# Mutations in a nanobody against a clostridial cupin domain

The starting design is a 114-residue nanobody, modelled against strands and loops of a cupin type-2 domain-containing protein from Clostridia. All structures and outcomes here are computed predictions, not laboratory measurements.

Target sequence: MGIKILHVDRDYVRIPLVPGGDARAVVWPGMGGKNASLHYVVMKPGQENVPHVHKMSEDIIYVIQGQGVAVDLDQGTEHPFTKGSVIYVPPGIQHTVKATGTEDYIVVGTLAPADTEMYLKAGIKW

Starting nanobody: DVQLQESGGGLVQAGGSLRLSCAASGSLLAMLVVGWWRQAPGKEREFVARIFADGSIDLADSVKGRFTISIDSAENTLALQMNRLKPEDTAVYYCFAYKGRFYWGQGTQVTVSS

In silico complex, binder last:
């Protein structure tokens, strides 16, 4: 397998992480991404993703645009972020992310390793 | 804005049971997650049990098989049934709800004597 050039608007499967929003798996097990996955996520101001946890994966999120709050549901803490922030979520932390402000929240996030159960629970097969 | 009030705490011997209740001024079913936390003296606050909006239930490993969480939608109350209590369950127990922000109760003391 050689180098692949993918595009967030072309090469993805949609995952149900954001009610009413847009979450795209671009690098994921279905295309051979086993050691890491990459997701492109857009949320409108006021949207919040589904509370979730990755038991074995680090979740690393780079904020391209917008602002918001990462919520730790285990500790009951809130962590604001802005454009250029990197959100690091250790394995096993139940969390959610809420978009705030007036701009669309746009991020790229990676899970290391890829969380295969997330796709299976969403009914996505490959 | 949601206000939460716990009741049912107290002193109980090891092996005993207690039932905590949390009355809410706003709909618990409208929340993304509702549940119970506890904090023992000198320790960090830890999650005990919670119910997500989709009805799924999550219990801390330390209480699985002993504690049960439920919502009474008619009374709009959240309950925690605690069985086979151990001295290490001694803590202040807090009701919580989350949607966009956290809402906390004032806490109720549970003391388990050996």
């Amino acid at each position: 397998m050689g180098i692949k050039i993918l595009h967030v608007d072309r090469d993805y499967v949609r995952i149900p992480l954001v009610p009413g929003g847009d979450a795209r798996a671009v690098v994921w097990p279905g295309m051979g991404g086993k050691n890491a996955s990459l997701h492109y996520v857009v949320m409108k101001p006021g949207q919040e993703n589904v509370p979730h946890v990755h038991k074995m994966s680090e979740d690393i999120i780079y904020v391209i645009q917008g602002q918001g709050v990462a919520v730790d549901l285990d500790q009951g803490t809130e962590h604001p972020f802005t454009k250029g922030s990197v959100i690091y979520v250790p394995p096993g932390i139940q969390h959610t992310v809420k978009a705030t402000g007036t701009e669309d929240y746009i991020v790229v996030g990676t899970l290391a390793p890829a969380d295969t159960e997330m796709y299976l629970k969403a009914g996505i097969k490959w | 804005d949601v206000q939460l009030q716990e009741s049912g705490g107290g002193l109980v011997q090891a092996g005993g049971s207690l039932r905590l209740s949390c009355a809410a001024s706003g709909s618990l079913l409208a929340m993304l997650v509702v549940g119970w936390w506890r904090q023992a003296p000198g320790k960090e606050r830890e999650f005990v049990a919670r119910i997500f909006a989709d009805g799924s239930i999550d219990l801390a490993d330390s209480v699985k098989g002993r504690f049960t969480i439920s919502i009474d939608s008619a009374e709009n109350t959240l309950a925690l049934q605690m069985n086979r209590l151990k001295p290490e369950d001694t803590a202040v127990y807090y009701c919580f709800a989350y949607k966009g922000r956290f809402y906390w109760g004032q806490g109720t003391q549970v003391t388990v004597s050996s």

Numbering is sequential along each chain. In CDR1, L32 rests against target E48 and V33 against target L73. Framework W37 covers the target loop from L73 to G76. In CDR2, R50 forms a salt bridge with target D74, and F52 lies against target P51 and Q94. In CDR3, Y98 and F102 both touch target V71 and L73, while the G100 backbone hydrogen-bonds to target K98. Every mutation is in the nanobody, and each trial is made from, and compared with, the best design so far.

## Trial 1: R50H/D58Y

R50H/D58Y, in CDR2, improves predicted binding and is carried forward. Histidine gives up the salt bridge to target D74 but keeps a hydrogen bond to the L73 backbone and adds one to Q94. Tyrosine lies against target V53 and Q94, where aspartate only grazed Q94. Nanobody V33, F47 and F52 also gain contacts. Better surface coverage may outweigh the lost charge pair, though neither mutation can be credited alone.

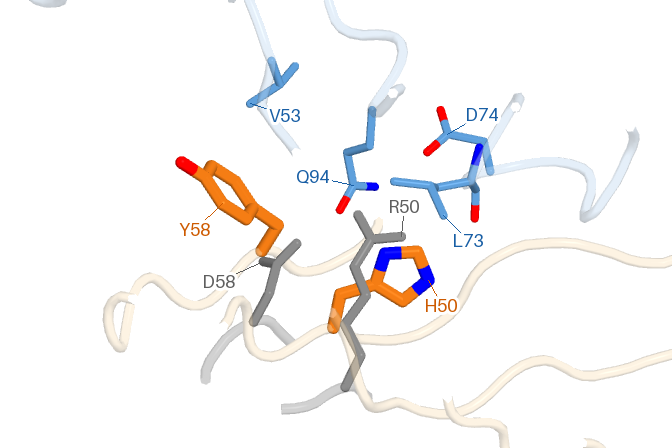
R50H/D58Y with target V53, L73, D74 and Q94, showing old side chains in gray, new ones in orange and target residues in blue. Dashes in these pictures mark polar contacts in a single prediction; the text counts only contacts that most of the models share.

## Trial 2: D54A/S56R

D54A/S56R ranks about the same and is not kept. Both CDR2 positions face target K121, on a helix. Alanine removes a salt bridge to it, and arginine replaces serine's hydrogen bond with a contact between like charges. Nanobody K64 also approaches target K55. These changes look unfavorable, so the contacts do not explain the level result.

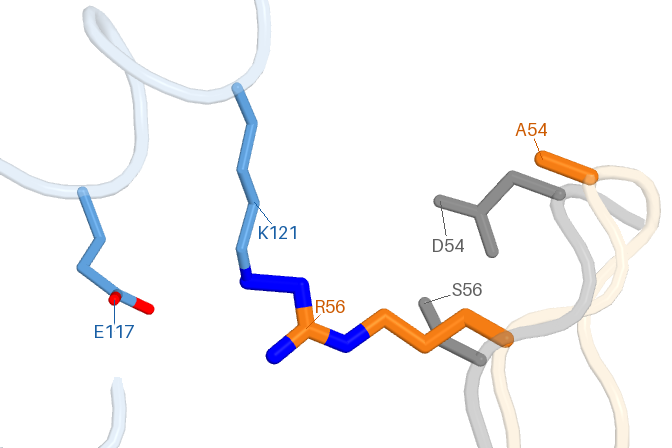
D54A/S56R with target E117 and K121.

## Trial 3: H50P/F102K

With H50P/F102K, the nanobody is far less likely to bind, by the model, which no longer places it reliably. Proline cannot make histidine's hydrogen bonds and may distort the backbone. Lysine brings a charge to where phenylalanine touched target V71, L73, G76 and E78. Either could be responsible, and both are dropped.

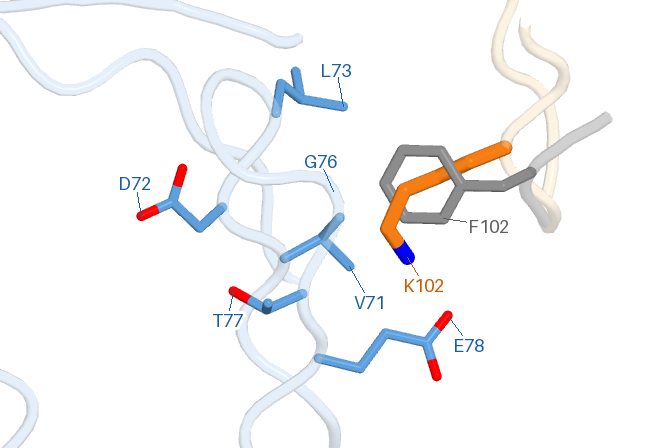
F102K with target V71, D72, L73, G76, T77 and E78.

## Trial 4: S56D

S56D strengthens the modelled interaction and joins the best design so far. Serine's hydrogen bond to target K121 becomes a salt bridge, giving that lysine an acidic partner alongside nanobody D54. This probably accounts for the gain, which comes even as nanobody H50 loses its hydrogen bond to the target L73 backbone.

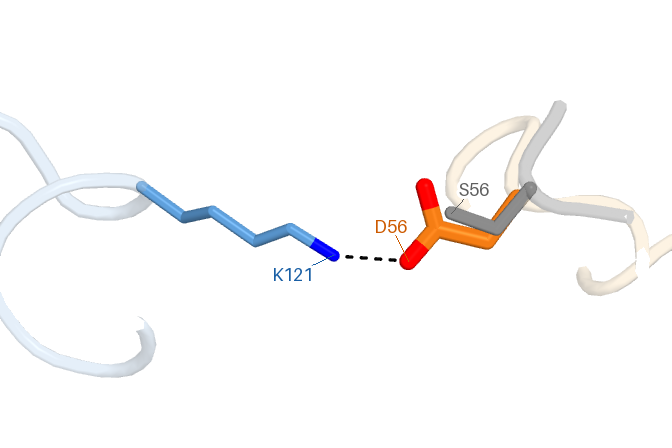
S56D with target K121.

## Trial 5: H50R

The reversion H50R ranks far worse and is discarded. Histidine touched target L73 and hydrogen-bonded to Q94, whereas the arginine variant has no dependable binding position. Arginine was accommodated in the starting design, so context seems to matter: its long side chain may fit poorly once Y58 and D56 are present.

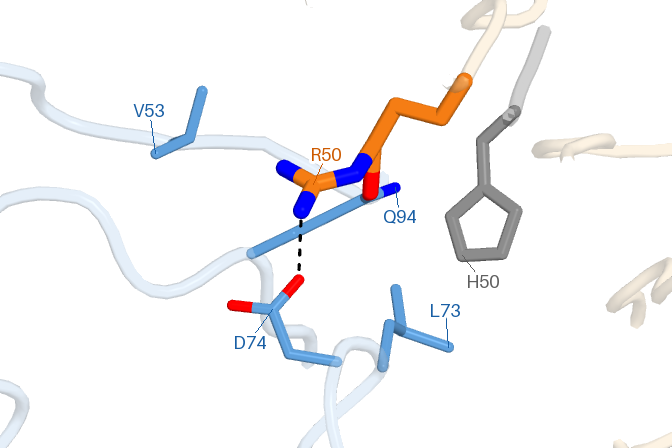
H50R with target V53, L73, D74 and Q94.

## Trial 6: D56A

D56A reduces predicted binding, so aspartate stays. Alanine has no charge to pair with target K121 and makes no lasting target contact. Nanobody F102 also loses touch with target E78.

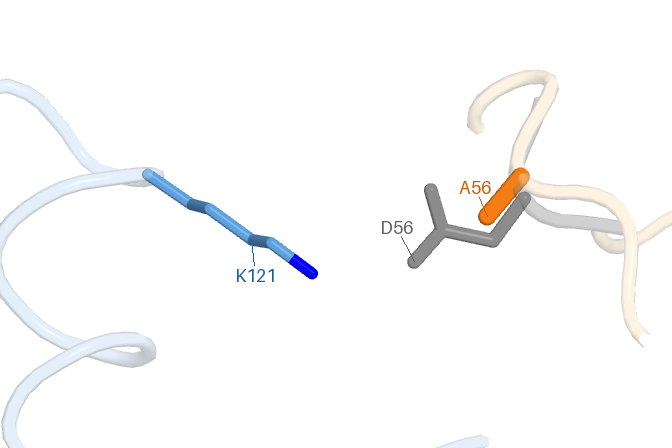
D56A with target K121.

## Trial 7: D56Q

D56Q is expected to hurt and is set aside. Glutamine only brushes target K121, and the contact between nanobody F102 and target E78 is again lost. With serine, alanine and glutamine all behind aspartate, the benefit appears to come from negative charge rather than polarity alone.

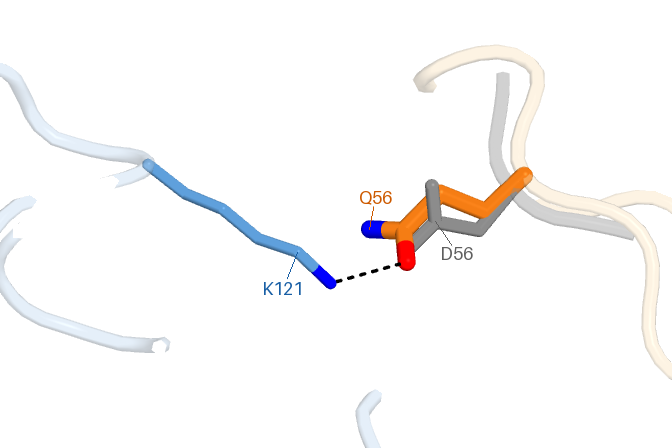
D56Q with target K121.

## Trial 8: F102M

F102M ranks better and is carried forward. The phenylalanine in CDR3 touched target V71, G76 and E78, while methionine touches only G76. A flexible side chain might settle more easily at this spot than a rigid ring, but the contacts themselves do not account for the gain.

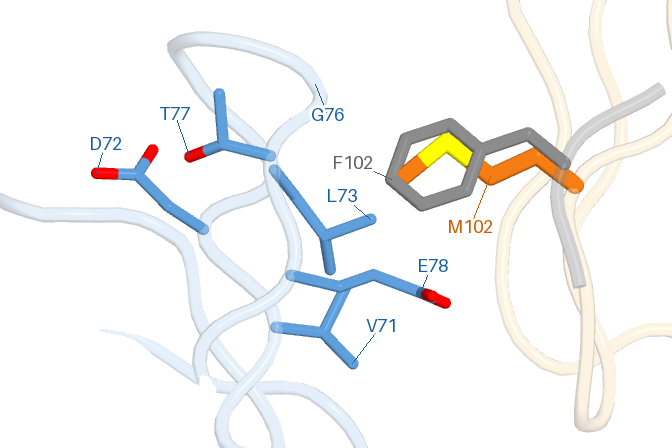
F102M with target V71, D72, L73, G76, T77 and E78.

## Trial 9: K99R

K99R leaves predicted binding unchanged and is not adopted. Lysine and arginine at this CDR3 position both merely skim target E48. Although the charges are complementary, neither forms a salt bridge.

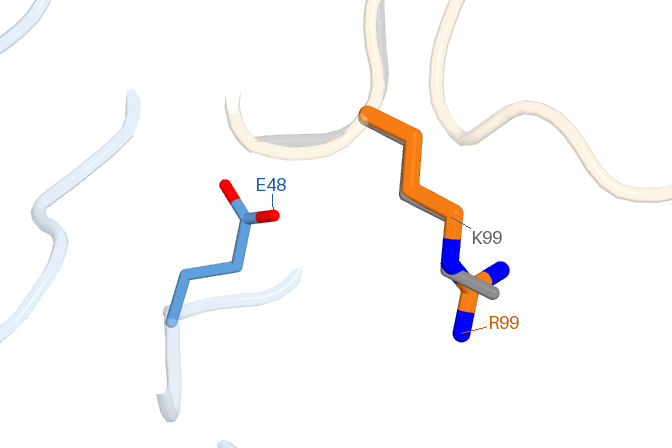
K99R with target E48.

## Trial 10: G100S

G100S makes no appreciable difference to the ranking, and glycine stays. Serine preserves the backbone hydrogen bonds to target E48 and K98 and adds a side-chain bond to E48. That extra bond may do little more than replace one with water.

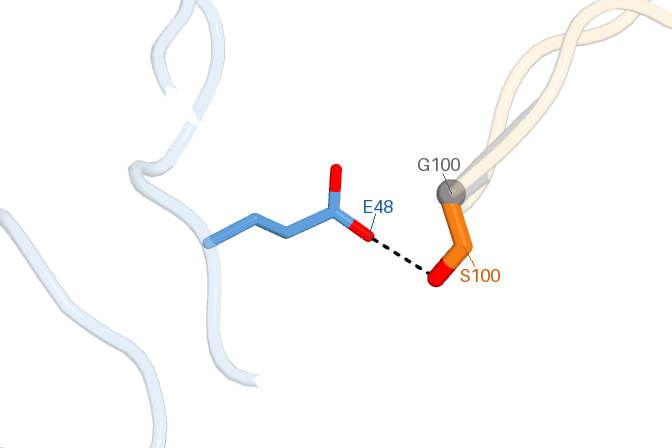
G100S with target E48.

## Trial 11: Y98N

Y98N makes the modelled interaction much weaker, leaves the complex without a trustworthy arrangement, and is dropped. Tyrosine hydrogen-bonded to target E48 and lay against E48, V71, L73 and T96. Asparagine can form hydrogen bonds too, but it probably lacks the reach and nonpolar surface to span this patch.

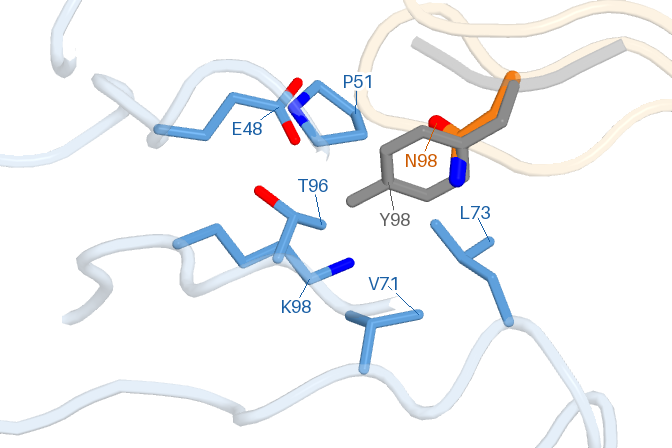
Y98N, overlaid on the earlier design's pose, with target E48, P51, V71, L73, T96 and K98.

## Trial 12: K99R/G100S

Together, K99R/G100S rank level with the best design so far and are not kept. As in the single mutants, arginine only skims target E48, while serine adds a bond to it and retains the backbone bonds. There is no sign of cooperation.

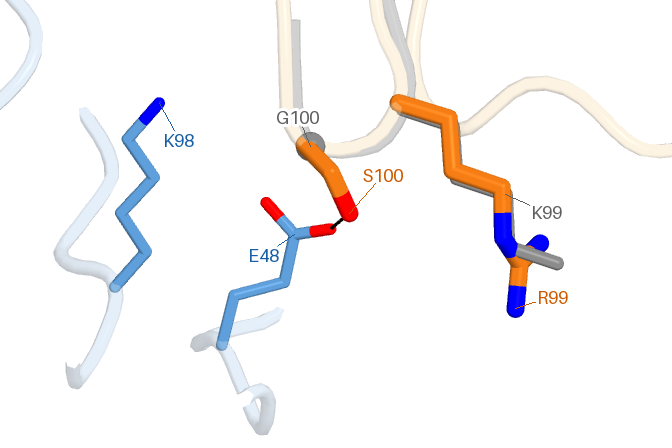
K99R/G100S with target E48 and K98.

## Trial 13: V33Y/Y58S

V33Y/Y58S sharply reduces predicted binding, and the model cannot settle on a complex. A large ring replaces the compact valine against target P51, while serine removes the ring that covered target V53 and Q94. Crowding, lost coverage or both could be the cause. Neither mutation is retained.

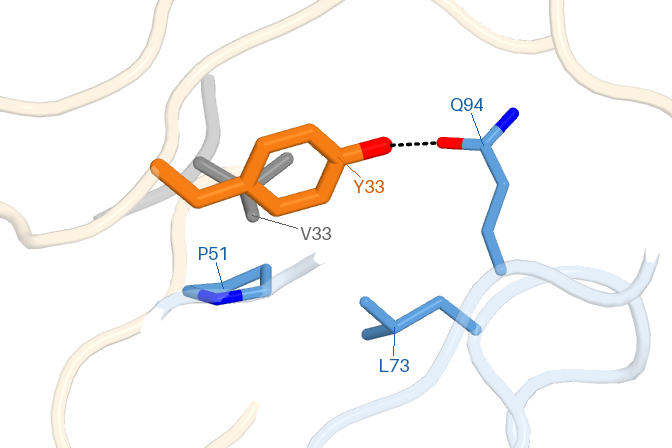
V33Y with target P51, L73 and Q94.

## Trial 14: L32T

L32T is about neutral in the model, so leucine remains. The shorter threonine keeps the contact with target P51 but not E48, and nanobody G100 loses its backbone bond to E48. These particular contacts appear dispensable.

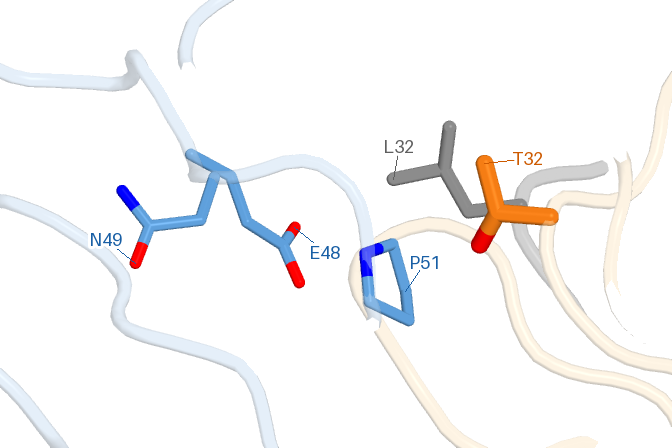
L32T with target E48, N49 and P51.

## Trial 15: V33F/M102I

V33F/M102I ranks far worse, with no reliable placement on the target, and is discarded. Phenylalanine adds bulk where valine met target P51, and branched isoleucine replaces the flexible methionine beside target G76. The parallel with trial 13 suggests limited room at position 33, but neither trial isolates that change.

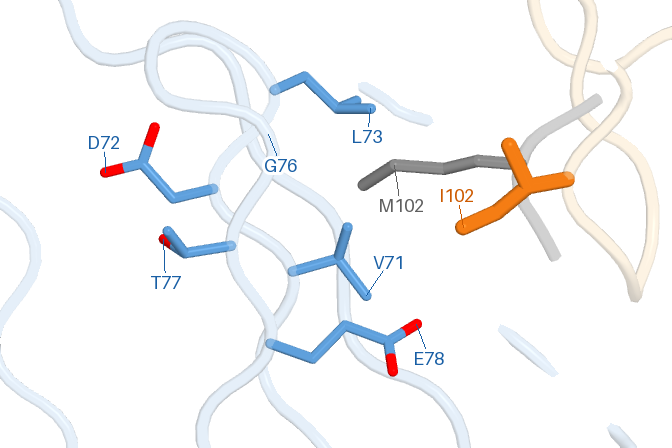
M102I, overlaid on the earlier design's pose, with target V71, D72, L73, G76, T77 and E78.

## Trial 16: H50Y

H50Y makes binding less likely, by the model, and histidine stays. Tyrosine touches target L73 and Q94 and hydrogen-bonds to the L73 backbone, but loses the bond to Q94. Nanobody W37, F52 and Y58 lose contact with target L73, V53 and Q94, respectively. The larger ring seems to fit at its neighbors' expense.

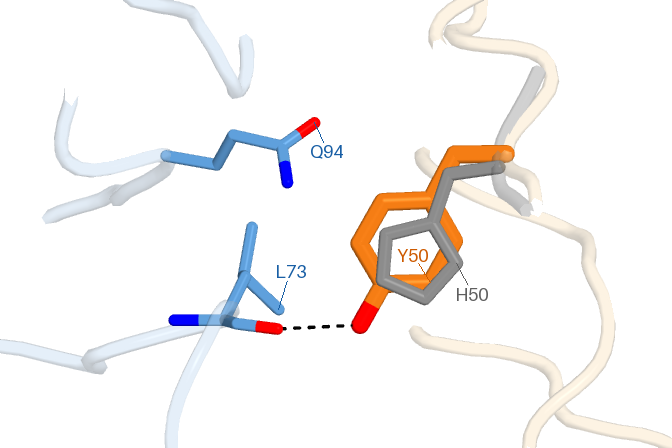
H50Y with target L73 and Q94.

## Trial 17: F52N

F52N is expected to hurt greatly and is not kept. Phenylalanine lay across target P51, H52, V53 and Q94, whereas asparagine offers only a hydrogen bond to the P51 backbone. That bond apparently cannot replace a broad nonpolar contact.

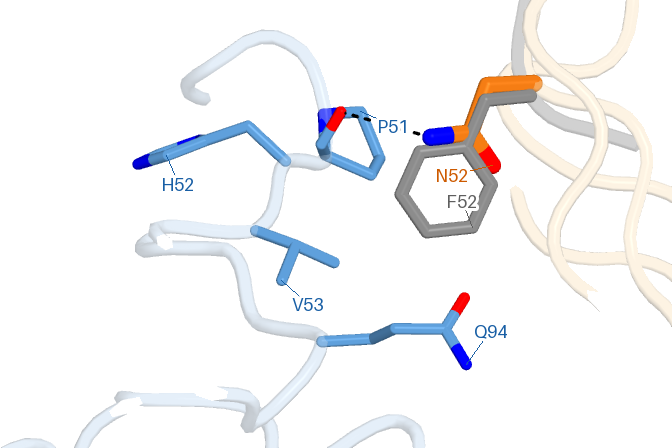
F52N with target P51, H52, V53 and Q94.

## The design with R50H/S56D/D58Y/F102M

The best design overall comes from trial 8 and includes the mutations from trials 1 and 4. It ranks far better than the start, and its interface is predicted with confidence.

Final nanobody: DVQLQESGGGLVQAGGSLRLSCAASGSLLAMLVVGWWRQAPGKEREFVAHIFADGDIYLADSVKGRFTISIDSAENTLALQMNRLKPEDTAVYYCFAYKGRMYWGQGTQVTVSS

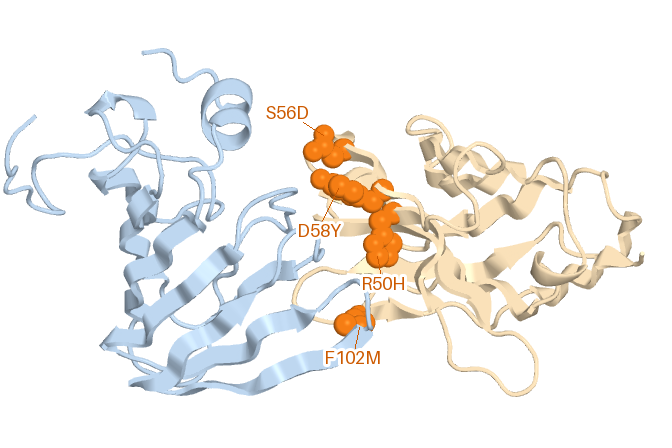
The whole final complex, with the target in pale blue, the nanobody in pale orange and side chains that differ from the start as orange spheres.

## What the predictions favor on this target

The predictions favor aromatic side chains on two target patches: nanobody Y98 across V71, L73 and T96, with a hydrogen bond to E48, and nanobody F52 across P51, H52, V53 and Q94. Asparagine at either position carries a large predicted cost. Nanobody Y58 extends coverage of the second patch and W37 covers the L73 loop, though neither is tested alone.

At nanobody position 50, next to target L73 and Q94, compact histidine is preferred to the larger tyrosine or arginine once Y58 and D56 are in place. Position 56 does best with aspartate facing target K121, although trial 2 shows that this lysine can go without an acidic partner at no clear cost. At position 102, methionine ranks above phenylalanine.

The conservative changes tried at positions 99 and 100, and threonine at 32, make little difference. Aromatics at 33, proline at 50, serine at 58, and lysine or isoleucine at 102 are best avoided, with the caveat that each appears only in a double mutant. Overall, the model favors broad contacts from well-fitting side chains over extra hydrogen bonds alone.